User: A glutamate sits among the nonpolar helix residues of a site on this bacterial transcriptional regulator. How does my nanobody meet that site?

Target: MVLTRDFKETVKERAARDPAFAKAMLDEAATAFLNGEPHVARLILRDLVNASVGFEALAAQTNRPSKSLHRMLSEKGNPSMDNLAAIFGAVRERLGVSIVAHAVELA

Starting nanobody: DVQLVESGGGLVQAGGSLRLSCAASGFTVSSYFMFWGRQAPGKGREWVSGILKGDGPTAYASSVKGRFTISRDNAKNTLYLQMNNLKPEDTALYYCARLDYGPDLKMYWGQGTQVTVSS

In silico complex, binder last:
């Protein structure tokens, strides 16, 4: 039996102190969404919001209650396209990046 | 069960090279965000390099960029870290890790392989 020993690092914890990791996670969230895994995208975005802008600032920027945004990015959330785009926008701006998507051939 | 088994560590002189391997079982490495981290004595854990799922891009910590290369062999279900121009400050326990897509989005890693770089 091979065990993962004493430590389980979360995306939130790493992203809070490592900008390169945070940017990689934003790429992963976008990739997951575009490839049909929105549940992964929501949870990554939740952690990125917590590690970067915070839900209070996000609420102000999007003109939405913080509680609603928490619910949108929860395991059972279902944000609208406009809400999802606003959340990606806030995180992207905080990290100082733009996202460019390219379709590639499947191997 | 999910397993990650690192190998390829050892003692090497500064300026040398090593290739670390991470053999995975119980899952397909291309379906997950995978990364290498390291922990030197008396220091916290440091993220080193990651590779996004699918044919996604690679990312590196600034301390290793240009010297280390992460890659994946899907046929062997194995993650690699090619480490060139090694420095004494690269001395650490190196571990590979998988992003767990559970509710907490945790990362789990193997027990690691020791890399020691002498001056």
């Amino acid at each position: 039996m091979v065990l993962t020993r004493d430590f389980k690092e979360t995306v939130k914890e790493r992203a809070a102190r490592d900008p390169a990791f945070a940017k990689a996670m934003l790429d992963e969230a976008a990739t997951a969404f575009l490839n049909g895994e929105p549940h992964v995208a929501r949870l990554i975005l939740r952690d990125l919001v917590n590690a970067s802008v915070g839900f209070e600032a996000l609420a102000a920027q999007t003109n939405r209650p913080s509680k609603s945004l928490h619910r949108m990015l929860s395991e059972k959330g279902n944000p609208s396209m406009d809400n999802l785009a606003a959340i990606f926008g806030a995180v992207r701006e905080r990290l100082g990046v733009s996202i460019v998507a390219h379709a590639v051939e499947l191997a | 069960d999910v397993q990650l088994v690192e190998s390829g560590g050892g003692l090497v002189q500064a300026g040398g090279s090593l290739r670390l391997s991470c053999a995975a079982s119980g899952f397909t490495v291309s379906s997950y965000f995978m990364f290498w981290g390291r922990q030197a004595p008396g220091k916290g854990r440091e993220w080193v390099s990651g590779i996004l799922k699918g044919d996604g891009p690679t990312a590196y910590a600034s301390s290793v960029k240009g010297r280390f290369t992460i890659s994946r062999d899907n046929a062997k279900n194995t993650l690699y870290l090619q480490m060139n121009n090694l420095k004494p400050e690269d001395t650490a326990l190196y571990y590979c890790a998988r992003l767990d897509y559970g509710p907490d989005l945790k990362m789990y890693w193997g027990q690691g392989t020791q890399v020691t770089v002498s001056s």

Model: That glutamate is the target's E28, numbering sequentially along each chain rather than by an antibody scheme. Binder residues F33, L52 and Y101 gather around it, while the CDR3 backbone pairs with a target loop at E9 and V11. Every structure and outcome here reflects how a prediction model sees the interface, and none is a laboratory measurement.

User: What does the replacement L105H in CDR3 do?

Model: It is predicted to be harmful. L105 makes a backbone hydrogen bond with target V11 and rests against V11, L43, I44 and D47. The histidine variant cannot be placed reliably, but a polar ring is probably a poor match for that mostly aliphatic patch. The start remains the running best.

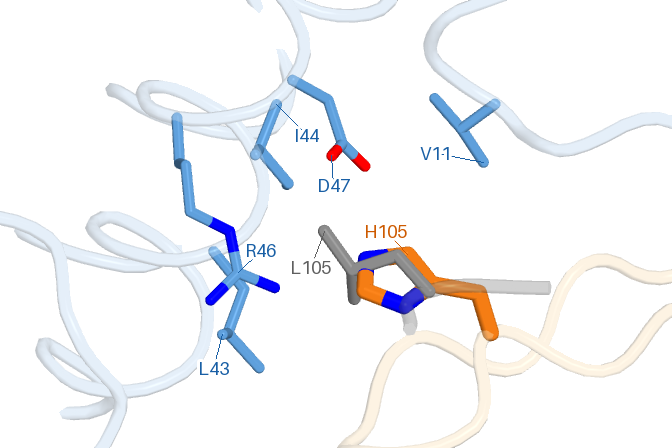
L105H beside target V11, L43, I44, R46 and D47, with the old side chain gray, the new one orange and the target's residues blue. These views use one predicted model apiece and draw its polar contacts as dashes; the text goes by what most predictions agree on, which may be fewer bonds.

User: And Y101M, in the same loop?

Model: This variant is predicted to bind worse than the start. Y101 hydrogen-bonds to target E28 and leans on V40, serving a charged and a nonpolar neighbor at once. Methionine has no hydroxyl to offer the glutamate, which may be the trouble, though its own position is uncertain.

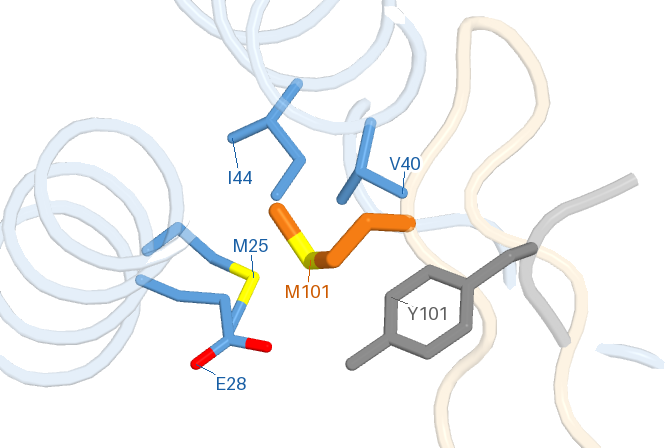
Y101M laid onto the earlier design's pose, with target M25, E28, V40 and I44.

User: How about L105I?

Model: It is a poorer predicted binder, so leucine stays. No dependable arrangement shows whether the contacts with target V11, L43, I44 and D47 survive. Since isoleucine is about as hydrophobic as leucine, this result and the histidine one together suggest that the patch selects for shape too.

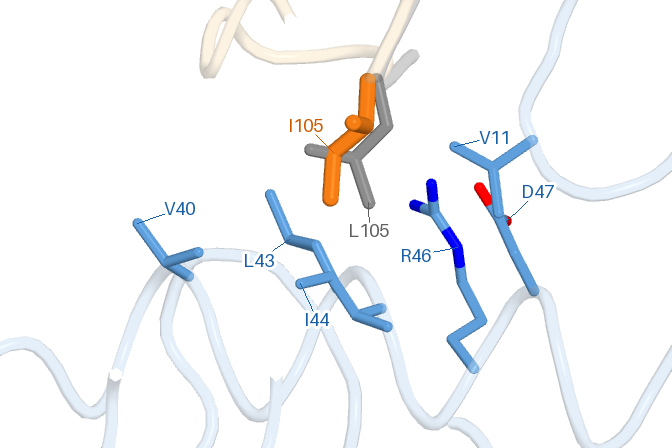
L105I with target V11, V40, L43, I44, R46 and D47.

User: What happens with F33K in CDR1?

Model: The replacement is predicted to destabilize the complex and is dropped. F33 lies against target M25 and E28. Lysine could in principle pair with the glutamate, but the prediction settles on no clear geometry. Giving up a broad ring and bringing a charge near the methionine plausibly costs more than any pairing returns.

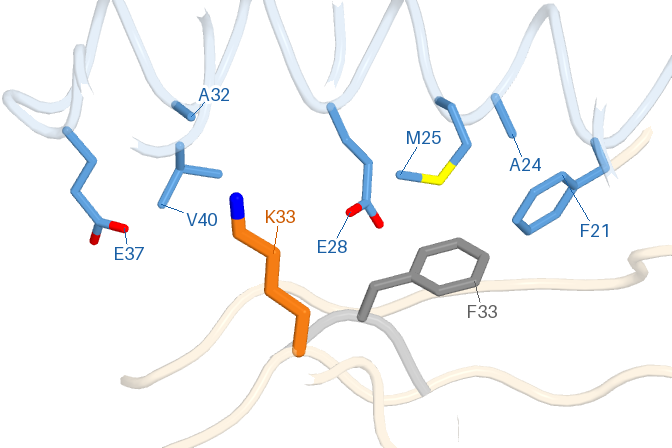
F33K among target F21, A24, M25, E28 and E37.

User: What about L52R in CDR2?

Model: It is predicted to be helpful, and this variant becomes the running best. Leucine touches target D27 and E28 without answering their charge. Arginine lies along E28 and T31 and forms salt bridges with E28 and E37, so a long, positive side chain appears to suit this acidic surface. Elsewhere, binder Y95 gains a hydrogen bond to target R14, and binder L99 and Y101 settle against target V11 and E28, respectively.

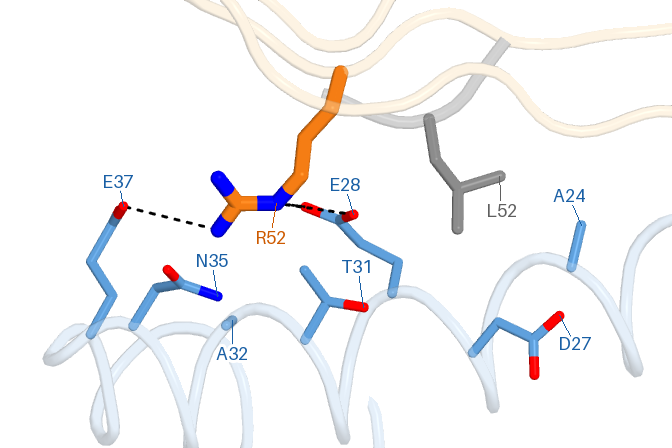
L52R near target D27, E28, T31 and E37.

User: How does P103D in CDR3 compare with that?

Model: It is predicted to bind worse than the L52R design. The backbone of P103 hydrogen-bonds to target R46, while the aspartate variant has no trustworthy placement. Proline restricts the backbone and may hold the loop in the shape this bond needs, something a negative charge would not do.

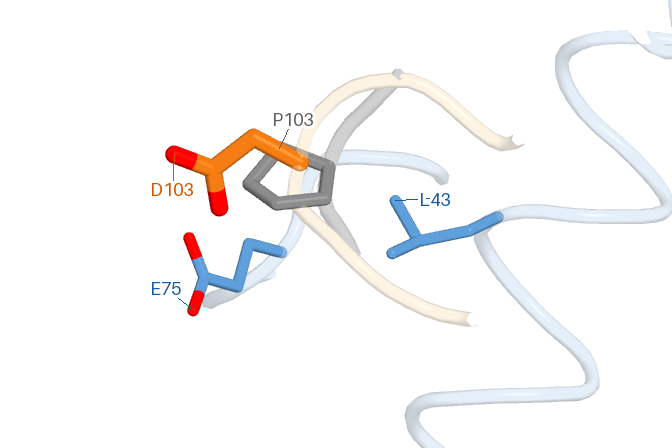
P103D with target L43 and E75.

User: Suppose position 52 takes lysine, R52K?

Model: That is predicted to be harmful, and arginine is kept. R52 bridges target E28 and E37, but where lysine would sit is unresolved here. The charge is the same, so the difference may lie in arginine's longer reach and its flat tip, which can donate hydrogen bonds in several directions.

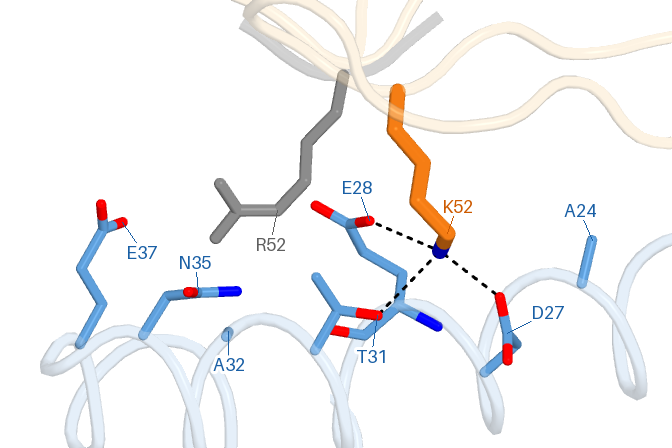
R52K beside target D27, E28, T31, N35 and E37.

User: What does F35A in CDR1 give?

Model: A far poorer predicted binder. In the running best, F35 meets target F21, one aromatic ring against another. The alanine variant yields no reliable structure of the complex, but cutting the ring back to a methyl group likely leaves a gap beside that hydrophobic target residue.

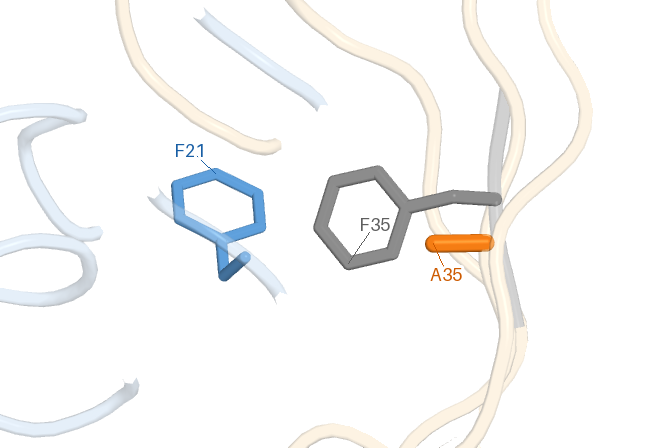
F35A with target F21.

User: And Y108L, at the end of CDR3?

Model: It is predicted to destabilize the complex. Y108 only grazes target F7 in the running best, and the leucine variant cannot be positioned with confidence. So faint a contact does not explain the loss.

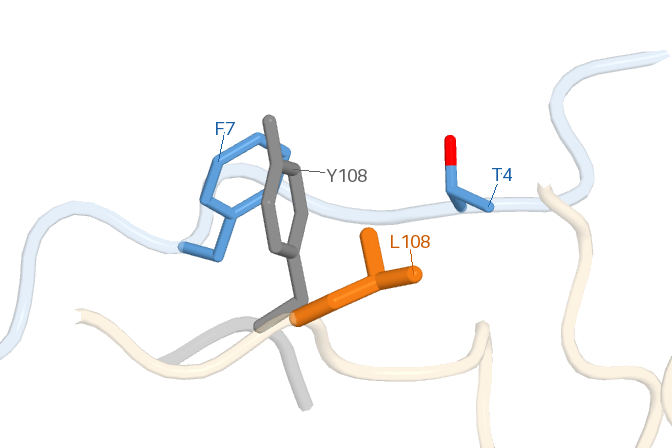
Y108L near target T4 and F7.

User: How does D104E, also in CDR3, fare?

Model: The variant is predicted to bind worse. D104 brushes target T10, R46 and D47. Glutamate makes fuller contact with T10, but binder L99 loses target V11 and binder L105 loses target D47. The extra methylene may nudge the loop away from its other partners, and aspartate stays.

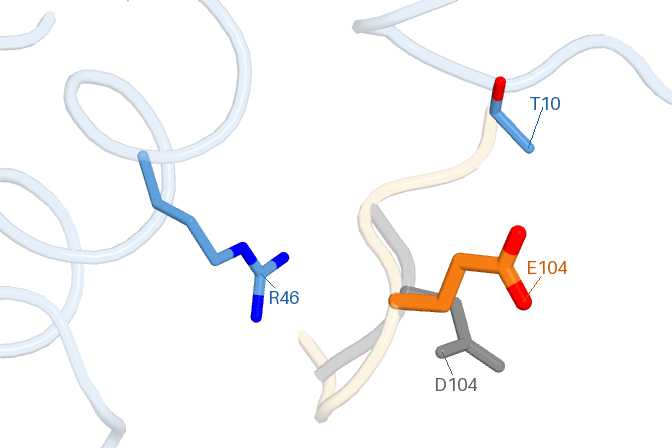
D104E with target T10 and R46.

User: What about M107I, further along that loop?

Model: It is predicted to stabilize the complex greatly, so the running best now carries L52R and M107I. Both methionine and isoleucine make a backbone hydrogen bond with target E9 and touch E9, T10, R14 and F21, so the partners alone do not explain the gain. A stiffer, beta-branched residue may favor the extended backbone that pairs with the target loop. Nearby, binder W109 gains a hydrogen bond to target E9, and binder R45 no longer holds its positive charge close to target R14, although binder Y95 loses its bond to that arginine.

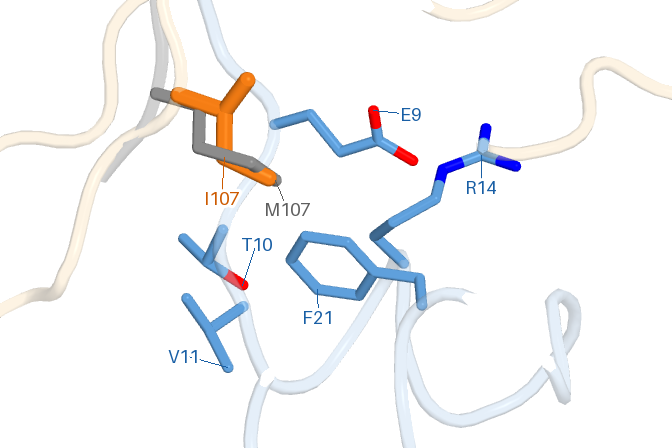
M107I among target E9, T10, V11, R14 and F21.

User: What does R52K do on this new background?

Model: Here too it is predicted to be harmful. Lysine keeps the contact with target T31 but forms salt bridges with D27 and E28, whereas arginine spans E28 and E37. Binder L99 also parts from target V11, and binder Y101 no longer presses against target E28. Which acidic residues are paired seems to matter, beyond having a positive charge.

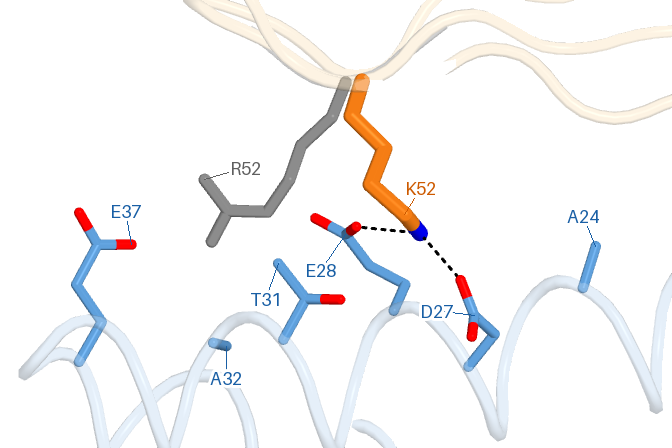
R52K with target A24, D27, E28, T31, A32 and E37.

User: And D55I in CDR2?

Model: This is a poorer predicted binder than the running best. D55 skims A107, the target's final residue, and isoleucine just reaches target V104 instead. Neither contact accounts for the result, though a greasy side chain may be ill suited to the rim of the interface.

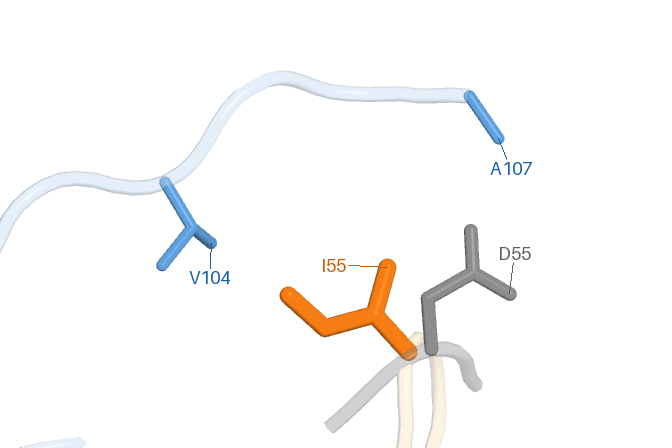
D55I near target V104 and A107.

User: What if position 52 is aromatic, as in R52Y?

Model: The variant is predicted to bind far worse. Tyrosine still lies against target E28 and T31, but the salt bridges to E28 and E37 are gone. Binder L99, Y101 and I107 also lose their close fit with target V11, E28 and E9, respectively. A rigid, neutral ring probably leaves the acids unpaired while disturbing the fit further away.

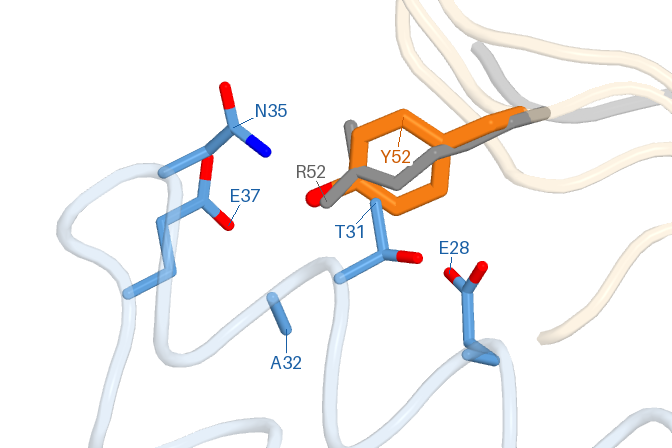
R52Y beside target E28, T31, A32, N35 and E37.

User: And with a small polar residue, R52T?

Model: That replacement is predicted to destabilize the complex, so R52 stays. Threonine hardly reaches target E28 and makes none of arginine's salt bridges. Binder L99 and Y101 loosen as they do with lysine. The penalty is smaller than tyrosine's, perhaps because a short side chain adds no bulk to accommodate.

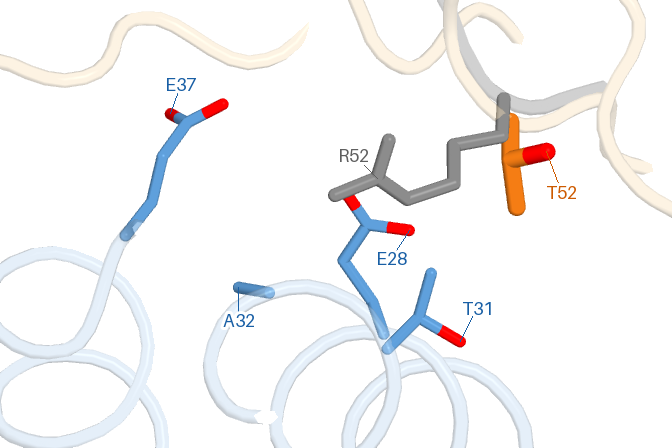
R52T with target E28, T31, A32 and E37.

User: What does F35Y do?

Model: It is predicted to be harmful. Tyrosine meets target F21 just as phenylalanine does, but framework residue R45 of the binder now touches target R14, bringing like charges together. That repulsion, or a hydroxyl in nonpolar surroundings, could be the cost. Taken with the alanine result, this suggests that the position prefers a plain aromatic ring.

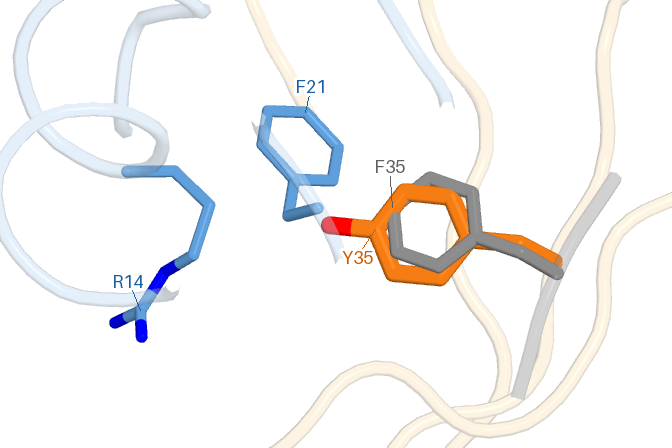
F35Y near target R14 and F21.

User: How about I107V?

Model: It is predicted to bind worse, and isoleucine is retained. Valine keeps the backbone bond to target E9 and the contact with F21, but no longer nestles against E9, T10 or R14. Binder L99, Y101 and L105 lose packing with target V11, E28 and D47, respectively. Binder K106 gains contact with target T10 and K8, the latter a like charge. Valine is beta-branched too, so isoleucine's extra carbon appears to matter for filling this space.

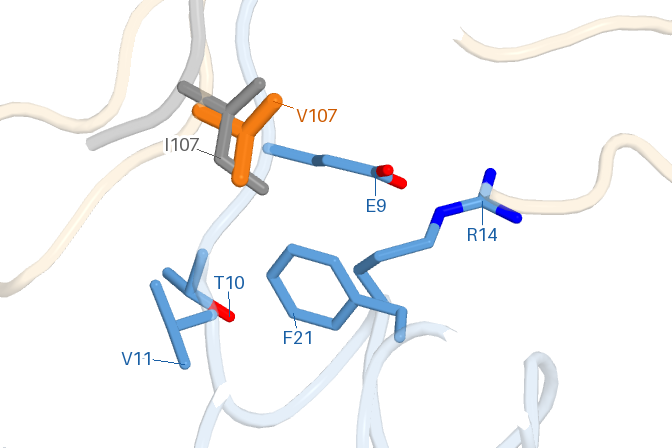
I107V among target E9, T10, V11, R14 and F21.

User: Which design ranks highest overall?

Model: The one carrying L52R and M107I. It is a far better predicted binder than the start, and its interface is modelled with moderate confidence.

Its sequence: DVQLVESGGGLVQAGGSLRLSCAASGFTVSSYFMFWGRQAPGKGREWVSGIRKGDGPTAYASSVKGRFTISRDNAKNTLYLQMNNLKPEDTALYYCARLDYGPDLKIYWGQGTQVTVSS

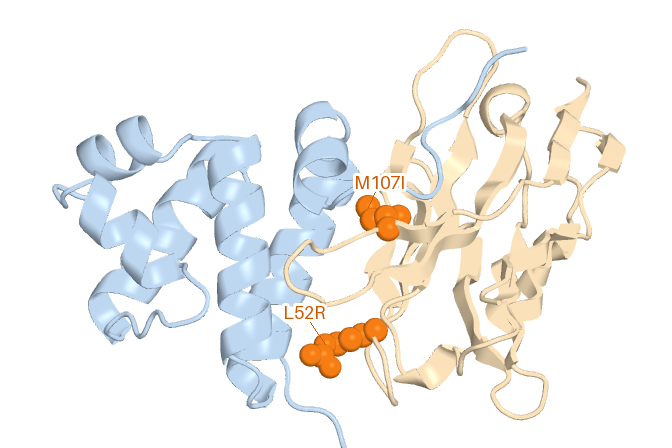
The whole final complex, with the target pale blue, the binder pale orange and the side chains changed by L52R and M107I as orange spheres.

User: What does this target want from a binder?

Model: At the acidic patch around target E28 and E37, the predictions favor arginine at binder position 52, spanning both glutamates, over lysine, leucine, threonine or tyrosine. Binder K53 also pairs with E37, while binder Y101 and F33 meet E28 with a hydrogen bond and an aromatic ring.

At the hydrophobic surfaces, they favor closely matched shapes: phenylalanine at binder position 35 against target F21, leucine at 105 against target V11, L43 and I44, and isoleucine at 107 between target F21 and the neighboring loop. Backbone hydrogen bonds tie CDR3 to target E9, V11 and R46, the last from a proline at 103.

They disfavor removing the ring at 35 or the charge at 52, putting polar groups on nonpolar patches, and probably bringing positive charges near target K8 and R14. Even similar side chains are not interchangeable in these predictions, and the binder's lightly touching D55, D104 and Y108 each rank above the replacement tried.